# Side-chain substitutions in a minibinder against a Tuberaceae thioesterase domain-containing protein

The target was a thioesterase domain-containing protein from Tuberaceae.

Target sequence: MASQTPWLSKALTPAEKIHSFFNNIDPNPETKIYDTTLRRDELTLLSAACAPAGTSTFEFTVAPSHTNRMGILHGGCAALIFDVCTTTALSPIAREGFWDYLGITRSLNISYFRPAPVGTVLLIRSEVVQAGRRLATIKGVISRKDDGKVCYTAEHLKVNIPVPSL

Starting binder sequence: SNYVKIKMANITYTYNKKTKEWVITVKAPEYAIEEFFALYAGKKYTLKEMLEIIYKAKQFFRFDFGLQMQIDRLIELVRKVAS

The predicted pose of the binder on its target:
Amino acid sequence: MASQTPWLSKALTPAEKIHSFFNNIDPNPETKIYDTTLRRDELTLLSAACAPAGTSTFEFTVAPSHTNRMGILHGGCAALIFDVCTTTALSPIAREGFWDYLGITRSLNISYFRPAPVGTVLLIRSEVVQAGRRLATIKGVISRKDDGKVCYTAEHLKVNIPVPSL
Amino acid sequence: SNYVKIKMANITYTYNKKTKEWVITVKAPEYAIEEFFALYAGKKYTLKEMLEIIYKAKQFFRFDFGLQMQIDRLIELVRKVAS
Repeated sequence: MASQTPWLSKALTPAEKIHSFFNNIDPNPETKIYDTTLRRDELTLLSAACAPAGTSTFEFTVAPSHTNRMGILHGGCAALIFDVCTTTALSPIAREGFWDYLGITRSLNISYFRPAPVGTVLLIRSEVVQAGRRLATIKGVISRKDDGKVCYTAEHLKVNIPVPSL
Repeated sequence: SNYVKIKMANITYTYNKKTKEWVITVKAPEYAIEEFFALYAGKKYTLKEMLEIIYKAKQFFRFDFGLQMQIDRLIELVRKVAS
């Protein structure tokens, strides 16, 4: 029996592929990511592309549940946002036999430059730098929507392992 | 055949339809998920025990978004095979 992977359909636009991936792995948009206070429906997809590279852009508004005691976005929450959002940049270029389930993390390295207080609207831009058969490098930038200043950057190294099958 | 096999990366999960037991085999582990399951290799498990091991993996690797998707697929297949 072969796995059904509707999110890989050539009939889908880049954005539709990301939505289909989310809907097929967890159809409940209110699901707390990894039992944290971050919910999937707090990440709003604004755009995606497959050419010249796989990309995605999300919007996220910092709420009190995402912050440290100083009311600033927790560094761990930024990591969760990057983990999810940079992974989605592979979805527009994924196809049967090529990053079907978008791989697993080898490393996720984050640099923290500026705080994002409660109420800040953030843009998360992700771009596949390179994707081979086994390895991919994706870059992420989180910036403030109002002034464009960069808050965090990430480099996500992913490995494409054989997916569970019969 | 009395055996059904599920494969994920270099891990094989073998189900014996007669005994209703699972065995985990890991060949040449390269990744943390493979090293994790290697700790449980070579012993016979009931479905309940097998699912407990997989859920431990899910918790241990909880901060790897892509791996969570693959573990969920594994759970789905394990339940399907044993039903």

All structures and binding outcomes described here were estimated by computation, and none was measured.

## The third helix and neighbouring loops

The first variant combined F65D, L67V and Q70M, and scored below the starting design, with no reliable bound structure. The binder's Phe65 had nestled among target residues including Phe21, Phe22, Ile25, Tyr34 and Val84, while Leu67 met the target's Ile104 and Gln70 lay against its Tyr101 and Ile161. Placing a charged aspartate in the largely hydrophobic pocket was a likely cost, although it was not tested alone.

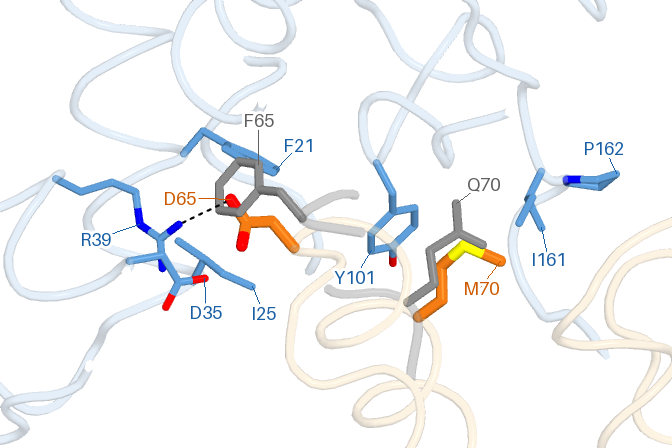
F65D and Q70M near target Phe21, Ile25, Tyr101 and Ile161, with old side chains in gray, new ones in orange and target residues in blue. Dashes in these pictures mark polar contacts in a single prediction; some don't hold up in repeat predictions, and the text doesn't count them.

Y31N left predicted affinity about the same, and was not kept. The binder's loop residue Tyr31 had touched target Arg106, Val159 and Ile161 and hydrogen-bonded to Arg134, whereas asparagine reached only Val159. New contacts elsewhere, including a backbone hydrogen bond from binder Glu30 to target Arg106, may have offset the losses.

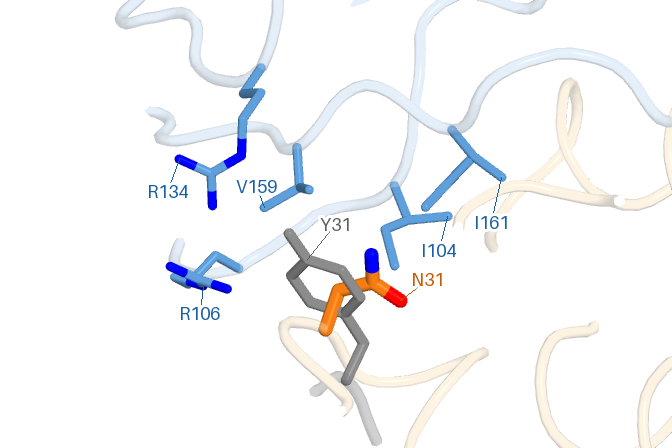
Y31N beside target Arg106, Arg134, Val159 and Ile161.

Y31Q with D64S was disfavored by the calculation, and the complex could not be modelled with confidence. Besides removing the ring at position 31, the pair shortened the binder's Asp64, which had touched target Ile104 and hydrogen-bonded to the backbone of Thr105. Since another amide had been tolerated at position 31, suspicion fell more on the serine.

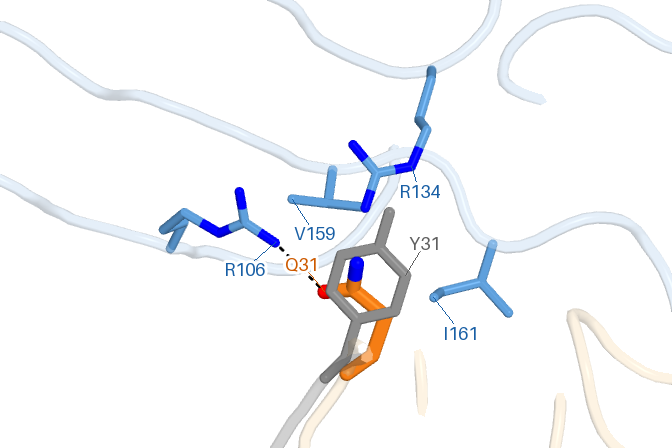
Y31Q beside target Arg106, Arg134, Val159 and Ile161.

L67E alone was predicted to be harmful and gave no dependable binding geometry. Leu67, in the binder's third helix, had rested on the target's Ile104. A carboxylate there would presumably give up water without finding a polar partner.

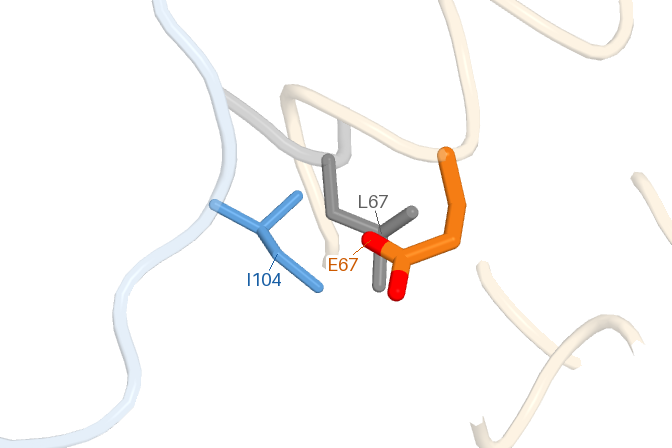
L67E next to target Ile104.

With Q70M alone, predicted affinity rose, and this variant became the best design so far. Glutamine had contacted target Tyr101, Ile161, Val163 and Pro164; methionine kept these neighbours except Val163 and added Gly103. A flexible nonpolar side chain probably suited this surface better than an amide, which suggested that the first variant's penalty lay at position 65 or 67.

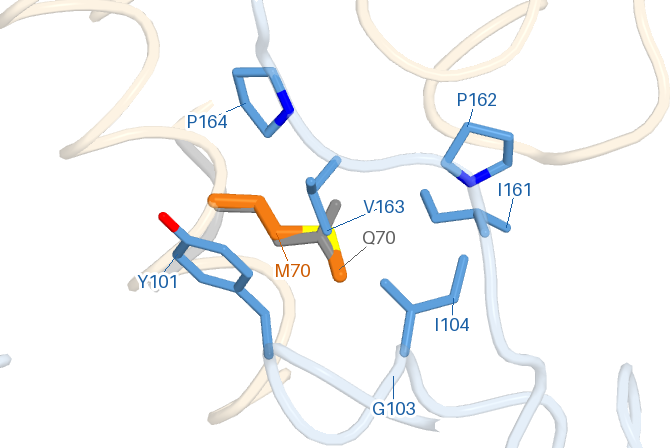
Q70M among target Tyr101, Gly103, Ile161, Val163 and Pro164.

## The target's C-terminal tail and the central loop contacts

A variant carrying K7Y, F63V and L77S scored far below the Met70 design and had no credible docked structure. The binder's Lys7 had formed a backbone hydrogen bond with target Ser165, Phe63 had touched Tyr34 and Leu80, and Leu77 had covered the tail from Pro164 to Leu166. Shrinking both hydrophobic side chains plausibly mattered more than replacing a residue that bound through its backbone.

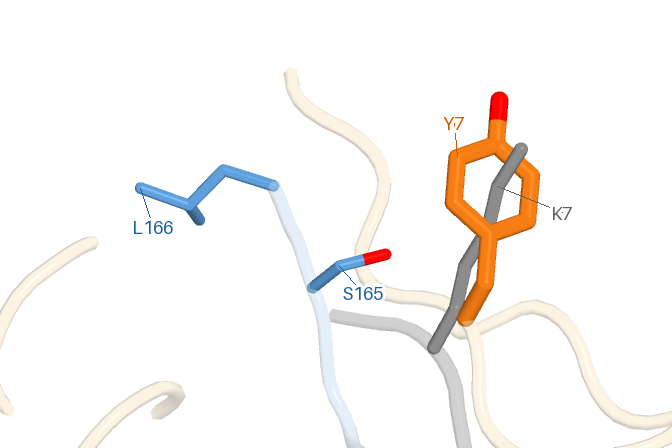
K7Y beside target Ser165 and Leu166.

Predicted affinity also fell steeply with L67I and L77V, leaving the binding mode uncertain. Both substitutions retained hydrophobicity, opposite target Ile104 and the tail respectively. However, isoleucine and valine branch close to the backbone and suit helices less well than leucine, so shape may have been the difficulty.

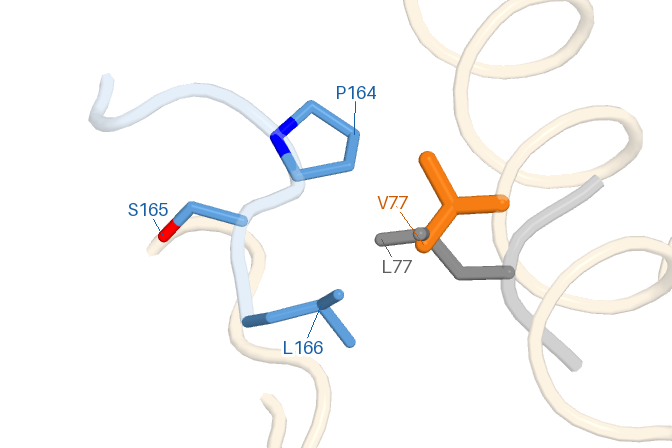
L77V against target Pro164, Ser165 and Leu166.

The combination of Y31K, F63Y and G66K was strongly disfavored, again without a trustworthy complex. It put a lysine where the binder's Tyr31 had met target Ile104, Val159, Ile161 and Arg134, and added a hydroxyl near target Leu80. It also replaced Gly66, which had only grazed target Tyr101, Gly103 and Lys158. Crowding or repulsion between positive charges could have contributed.

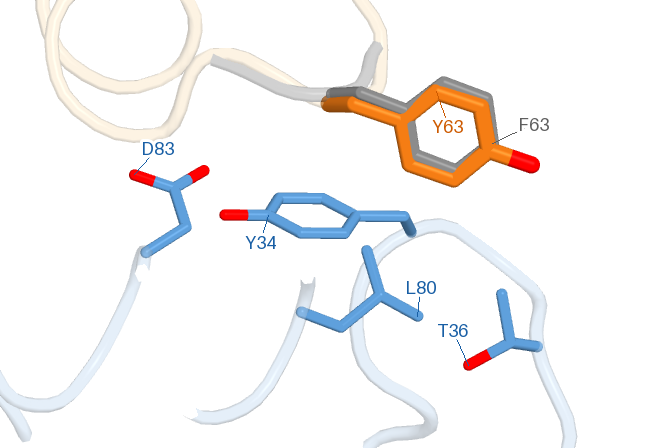
F63Y, laid onto the earlier design's pose, near target Tyr34, Leu80 and Asp83.

R62I, D64L and L77Y together were predicted to be very harmful, and no convincing bound arrangement emerged. The binder's Arg62 had merely brushed target Tyr34. The likelier costs were the loss of Asp64's hydrogen bond to target Thr105 and the bulkier ring against the tail.

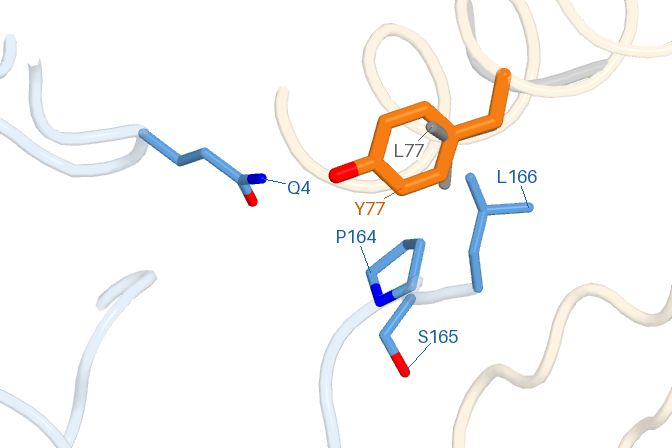
L77Y, laid onto the earlier design's pose, near target Gln4, Pro164, Ser165 and Leu166.

I6N, K7N and D64Y jointly scored far below the best design so far, with the binder's placement unresolved. In the binder's first strand, Ile6 had lain against target Leu166 and Lys7 had paired with Ser165. Asparagines may have weakened this strand, while tyrosine could not readily mimic aspartate beside target Thr105.

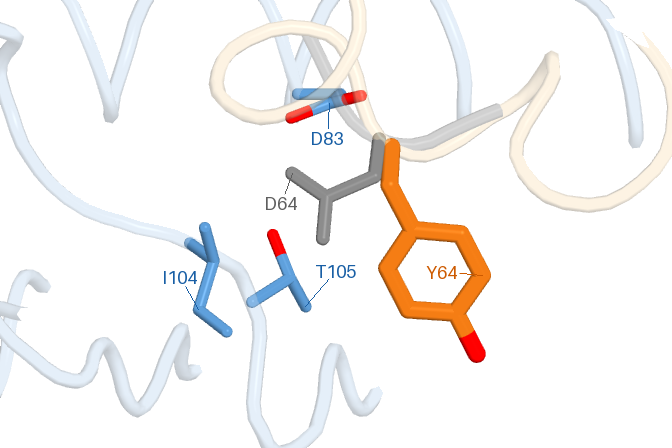
D64Y, laid onto the earlier design's pose, near target Asp83, Ile104 and Thr105.

M8W was favored by the calculation and was carried forward. Methionine in the first strand had touched only target Pro164, whereas tryptophan also covered Val163 and hydrogen-bonded to the backbone of Pro162. The indole's broad face and NH donor apparently outweighed the contacts lost by the binder's Ile6 and Ala9. Its Asp64 also gained a hydrogen bond to target Thr105.

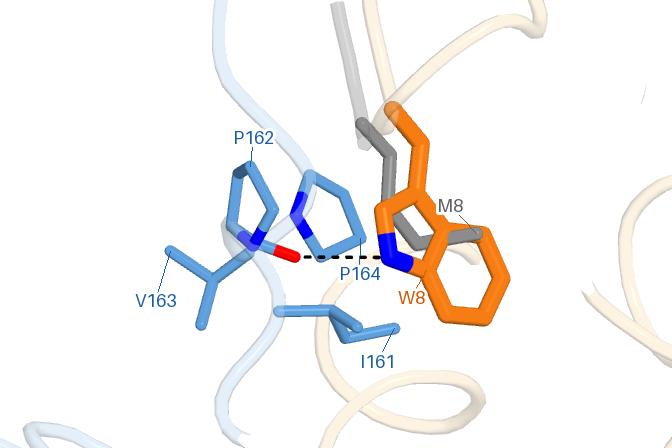
M8W alongside target Pro162, Val163 and Pro164.

Tested alone on the Trp8 design, F63Y lowered predicted affinity. Phenylalanine had sat against target Leu80, but tyrosine only skimmed Tyr34, Leu80 and Asp83. The binder's Asp64 also lost its newly gained hydrogen bond, suggesting that the hydroxyl unsettled the loop.

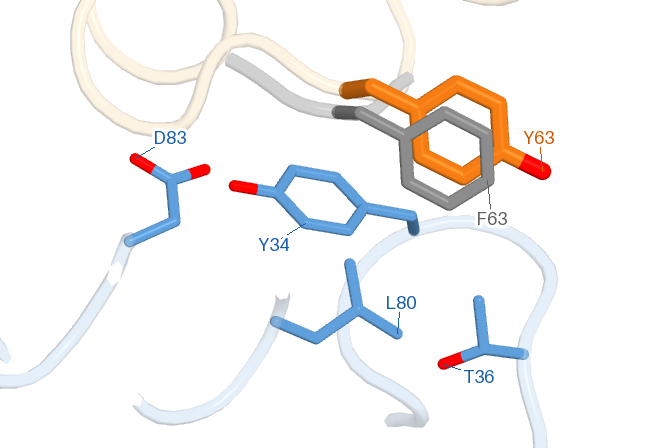
F63Y near target Tyr34, Leu80 and Asp83.

A9P with Y31F scored above the Trp8 design and replaced it. Proline made firm contact with target Pro162, which alanine had by then scarcely reached. Phenylalanine kept tyrosine's contacts with target Val159 and Ile161 and added Ile104 and Arg106. Both substitutions extended the packing, so the gain could not be assigned to either.

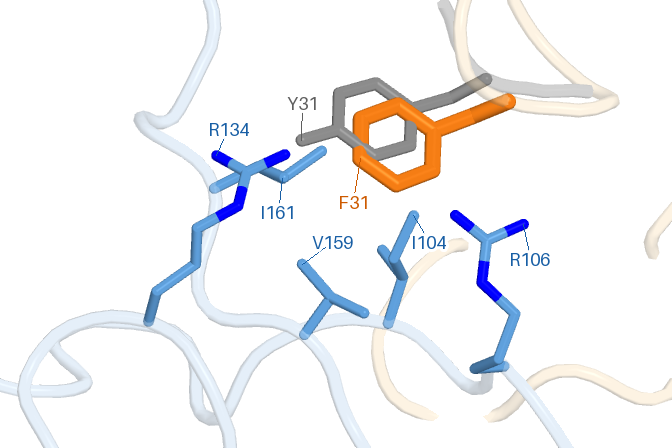
Y31F among target Ile104, Arg106, Val159 and Ile161.

## The binder's scaffold and the hydrophobic pocket

Y3F, L39K and D72N were together predicted to be helpful, and all were retained. The binder's positions 3 and 39 had no persistent target contact before or after, and Asn72 gained only a glancing one with target Ile25. Meanwhile, binder Phe31 lost contact with target Arg106. The contacts did not explain the improvement.

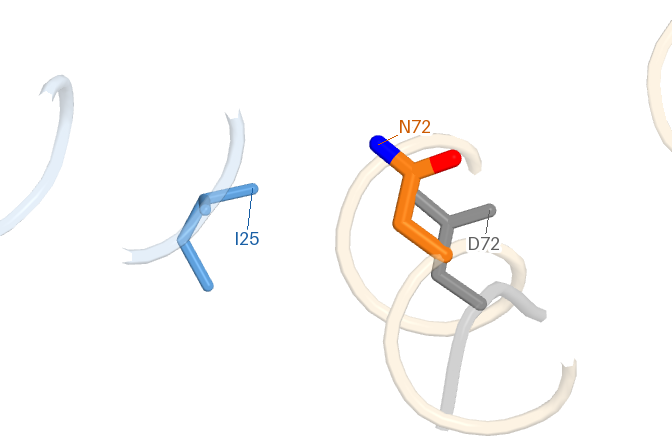
D72N near target Ile25.

Predicted affinity dropped sharply when D64N was paired with F65L. Asparagine preserved aspartate's hydrogen bond to the backbone of target Thr105. Leucine still touched target Tyr34, Val84 and Thr87, but lost the phenyl ring's contacts with Phe21 and Phe22. Either the altered charge or the reduced filling of the pocket could have been responsible.

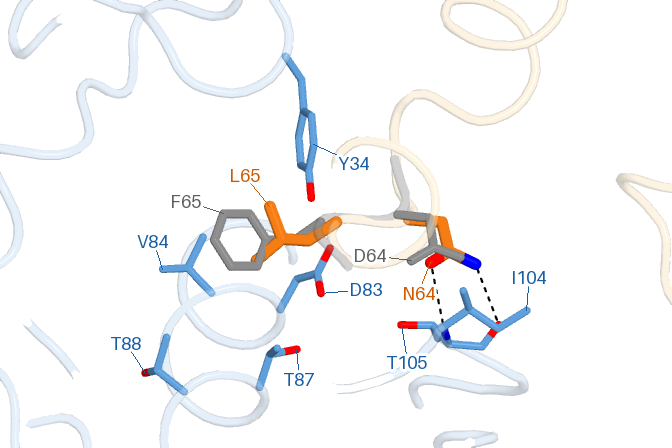
F65L and D64N near target Tyr34, Asp83, Val84, Thr87 and Thr105.

Combining F65L instead with Y13F and A32P was favored, giving a new best design so far. Neither position 13 nor position 32 steadily touched the target. This time leucine kept target Phe21 and gained Ile25, while giving up Phe22 and a backbone hydrogen bond to Tyr34. The binder's Met69 also reached target Trp7 and Asn24, and its Glu30 formed a salt bridge with Arg106. Leucine could therefore be accommodated, which pointed to D64N in the preceding variant, although the two accompanying substitutions might have compensated here.

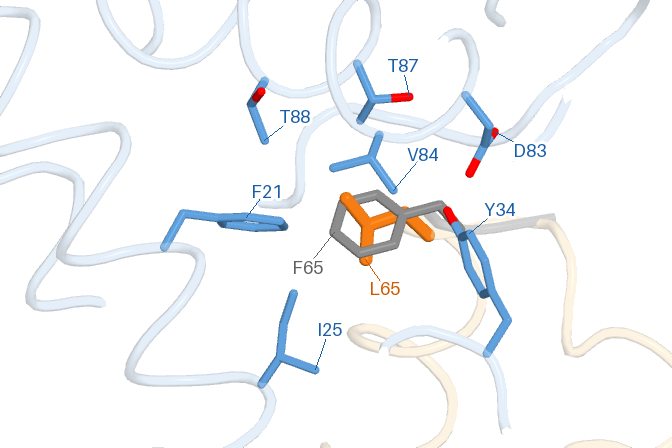
F65L among target Phe21, Ile25, Tyr34, Val84 and Thr87.

## The rim of the interface

The variant with E30D, L67F and R73K scored far below the Leu65 design. The binder's Glu30 had bridged target Arg106 and Arg134, but the shorter aspartate reached only Arg134. Phe67 still met target Ile104, while Lys73 lost arginine's hydrogen bond to Gln4 and its contact with Val163. Binder Leu65 also lost its backbone hydrogen bond to target Asp83. Conserving charge and hydrophobicity was not enough, perhaps because reach and shape had changed.

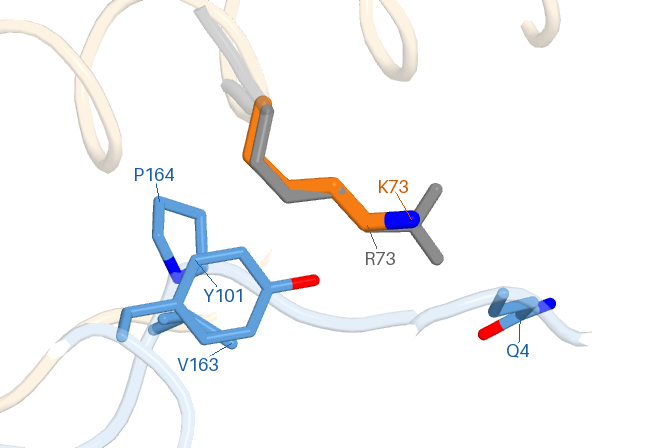
R73K near target Gln4, Tyr101, Val163 and Pro164.

L77Y alone caused a large fall in predicted affinity. Like leucine, tyrosine lay against target Pro164, Ser165 and Leu166, and it added a hydrogen bond to Gln4. Elsewhere, the binder's Glu30 lost its salt bridge to target Arg106. The ring may have shifted the binder, but the local contacts did not account for so large a penalty.

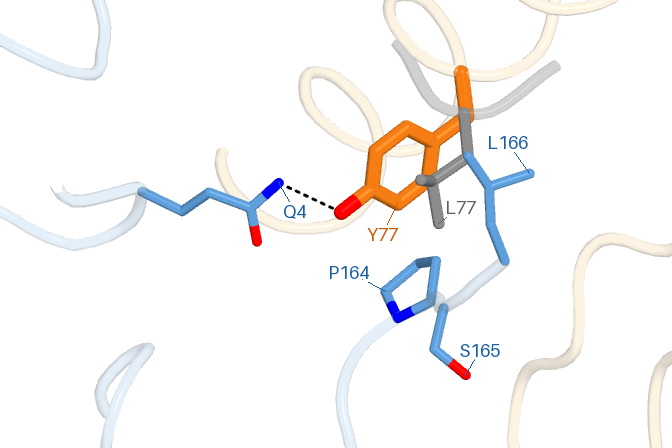
L77Y beside target Gln4, Pro164, Ser165 and Leu166.

## The interface as a whole

The best design overall was the variant that introduced Y13F, A32P and F65L, which also carried Y3F, M8W, A9P, Y31F, L39K, Q70M and D72N. It scored far above the starting design, and its interface was predicted with confidence.

Final binder sequence: SNFVKIKWPNITFTYNKKTKEWVITVKAPEFPIEEFFAKYAGKKYTLKEMLEIIYKAKQFFRFDLGLQMMINRLIELVRKVAS

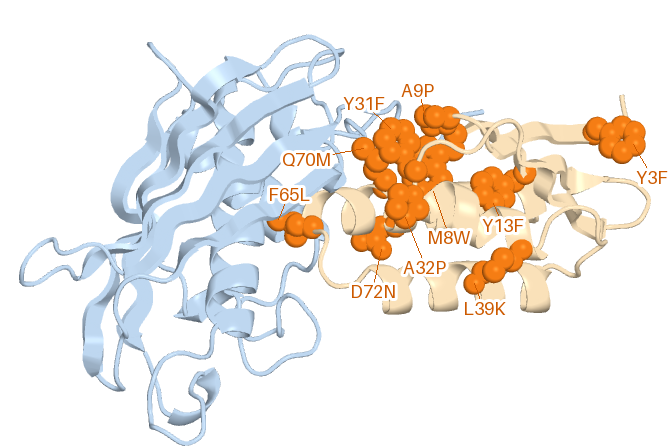
The final complex, with the target in pale blue, the binder in pale orange and side chains that differ from the start as orange spheres.

The predictions favored a largely nonpolar face on the binder's third helix. Leucine or phenylalanine at position 65 occupied the target pocket around Phe21, Tyr34 and Val84, with Met69 alongside. Leu67 met target Ile104, and methionine was preferred to glutamine at position 70, against target Tyr101 and Ile161. Along the target's tail, the favored arrangement used the binder's Trp8, Pro9, Leu74 and Leu77, with a backbone hydrogen bond from position 7. In the binder's loops, Phe63 covered target Leu80 and Phe31 covered Val159 and Ile161, although position 31 had also tolerated asparagine.

The favored polar contacts ran from binder Glu30 to target Arg106 and Arg134, from Arg73 to Gln4, and from Asp64 to Thr105. Every variant replacing Asp64 was disfavored despite the like charge of nearby target Asp83, though each included other substitutions. The clearest predicted liabilities were glutamate at position 67 and tyrosine at position 63 or 77. Less directly, the calculations argued against charge at position 65, smaller residues at position 77 and shorter side chains at positions 30 and 73.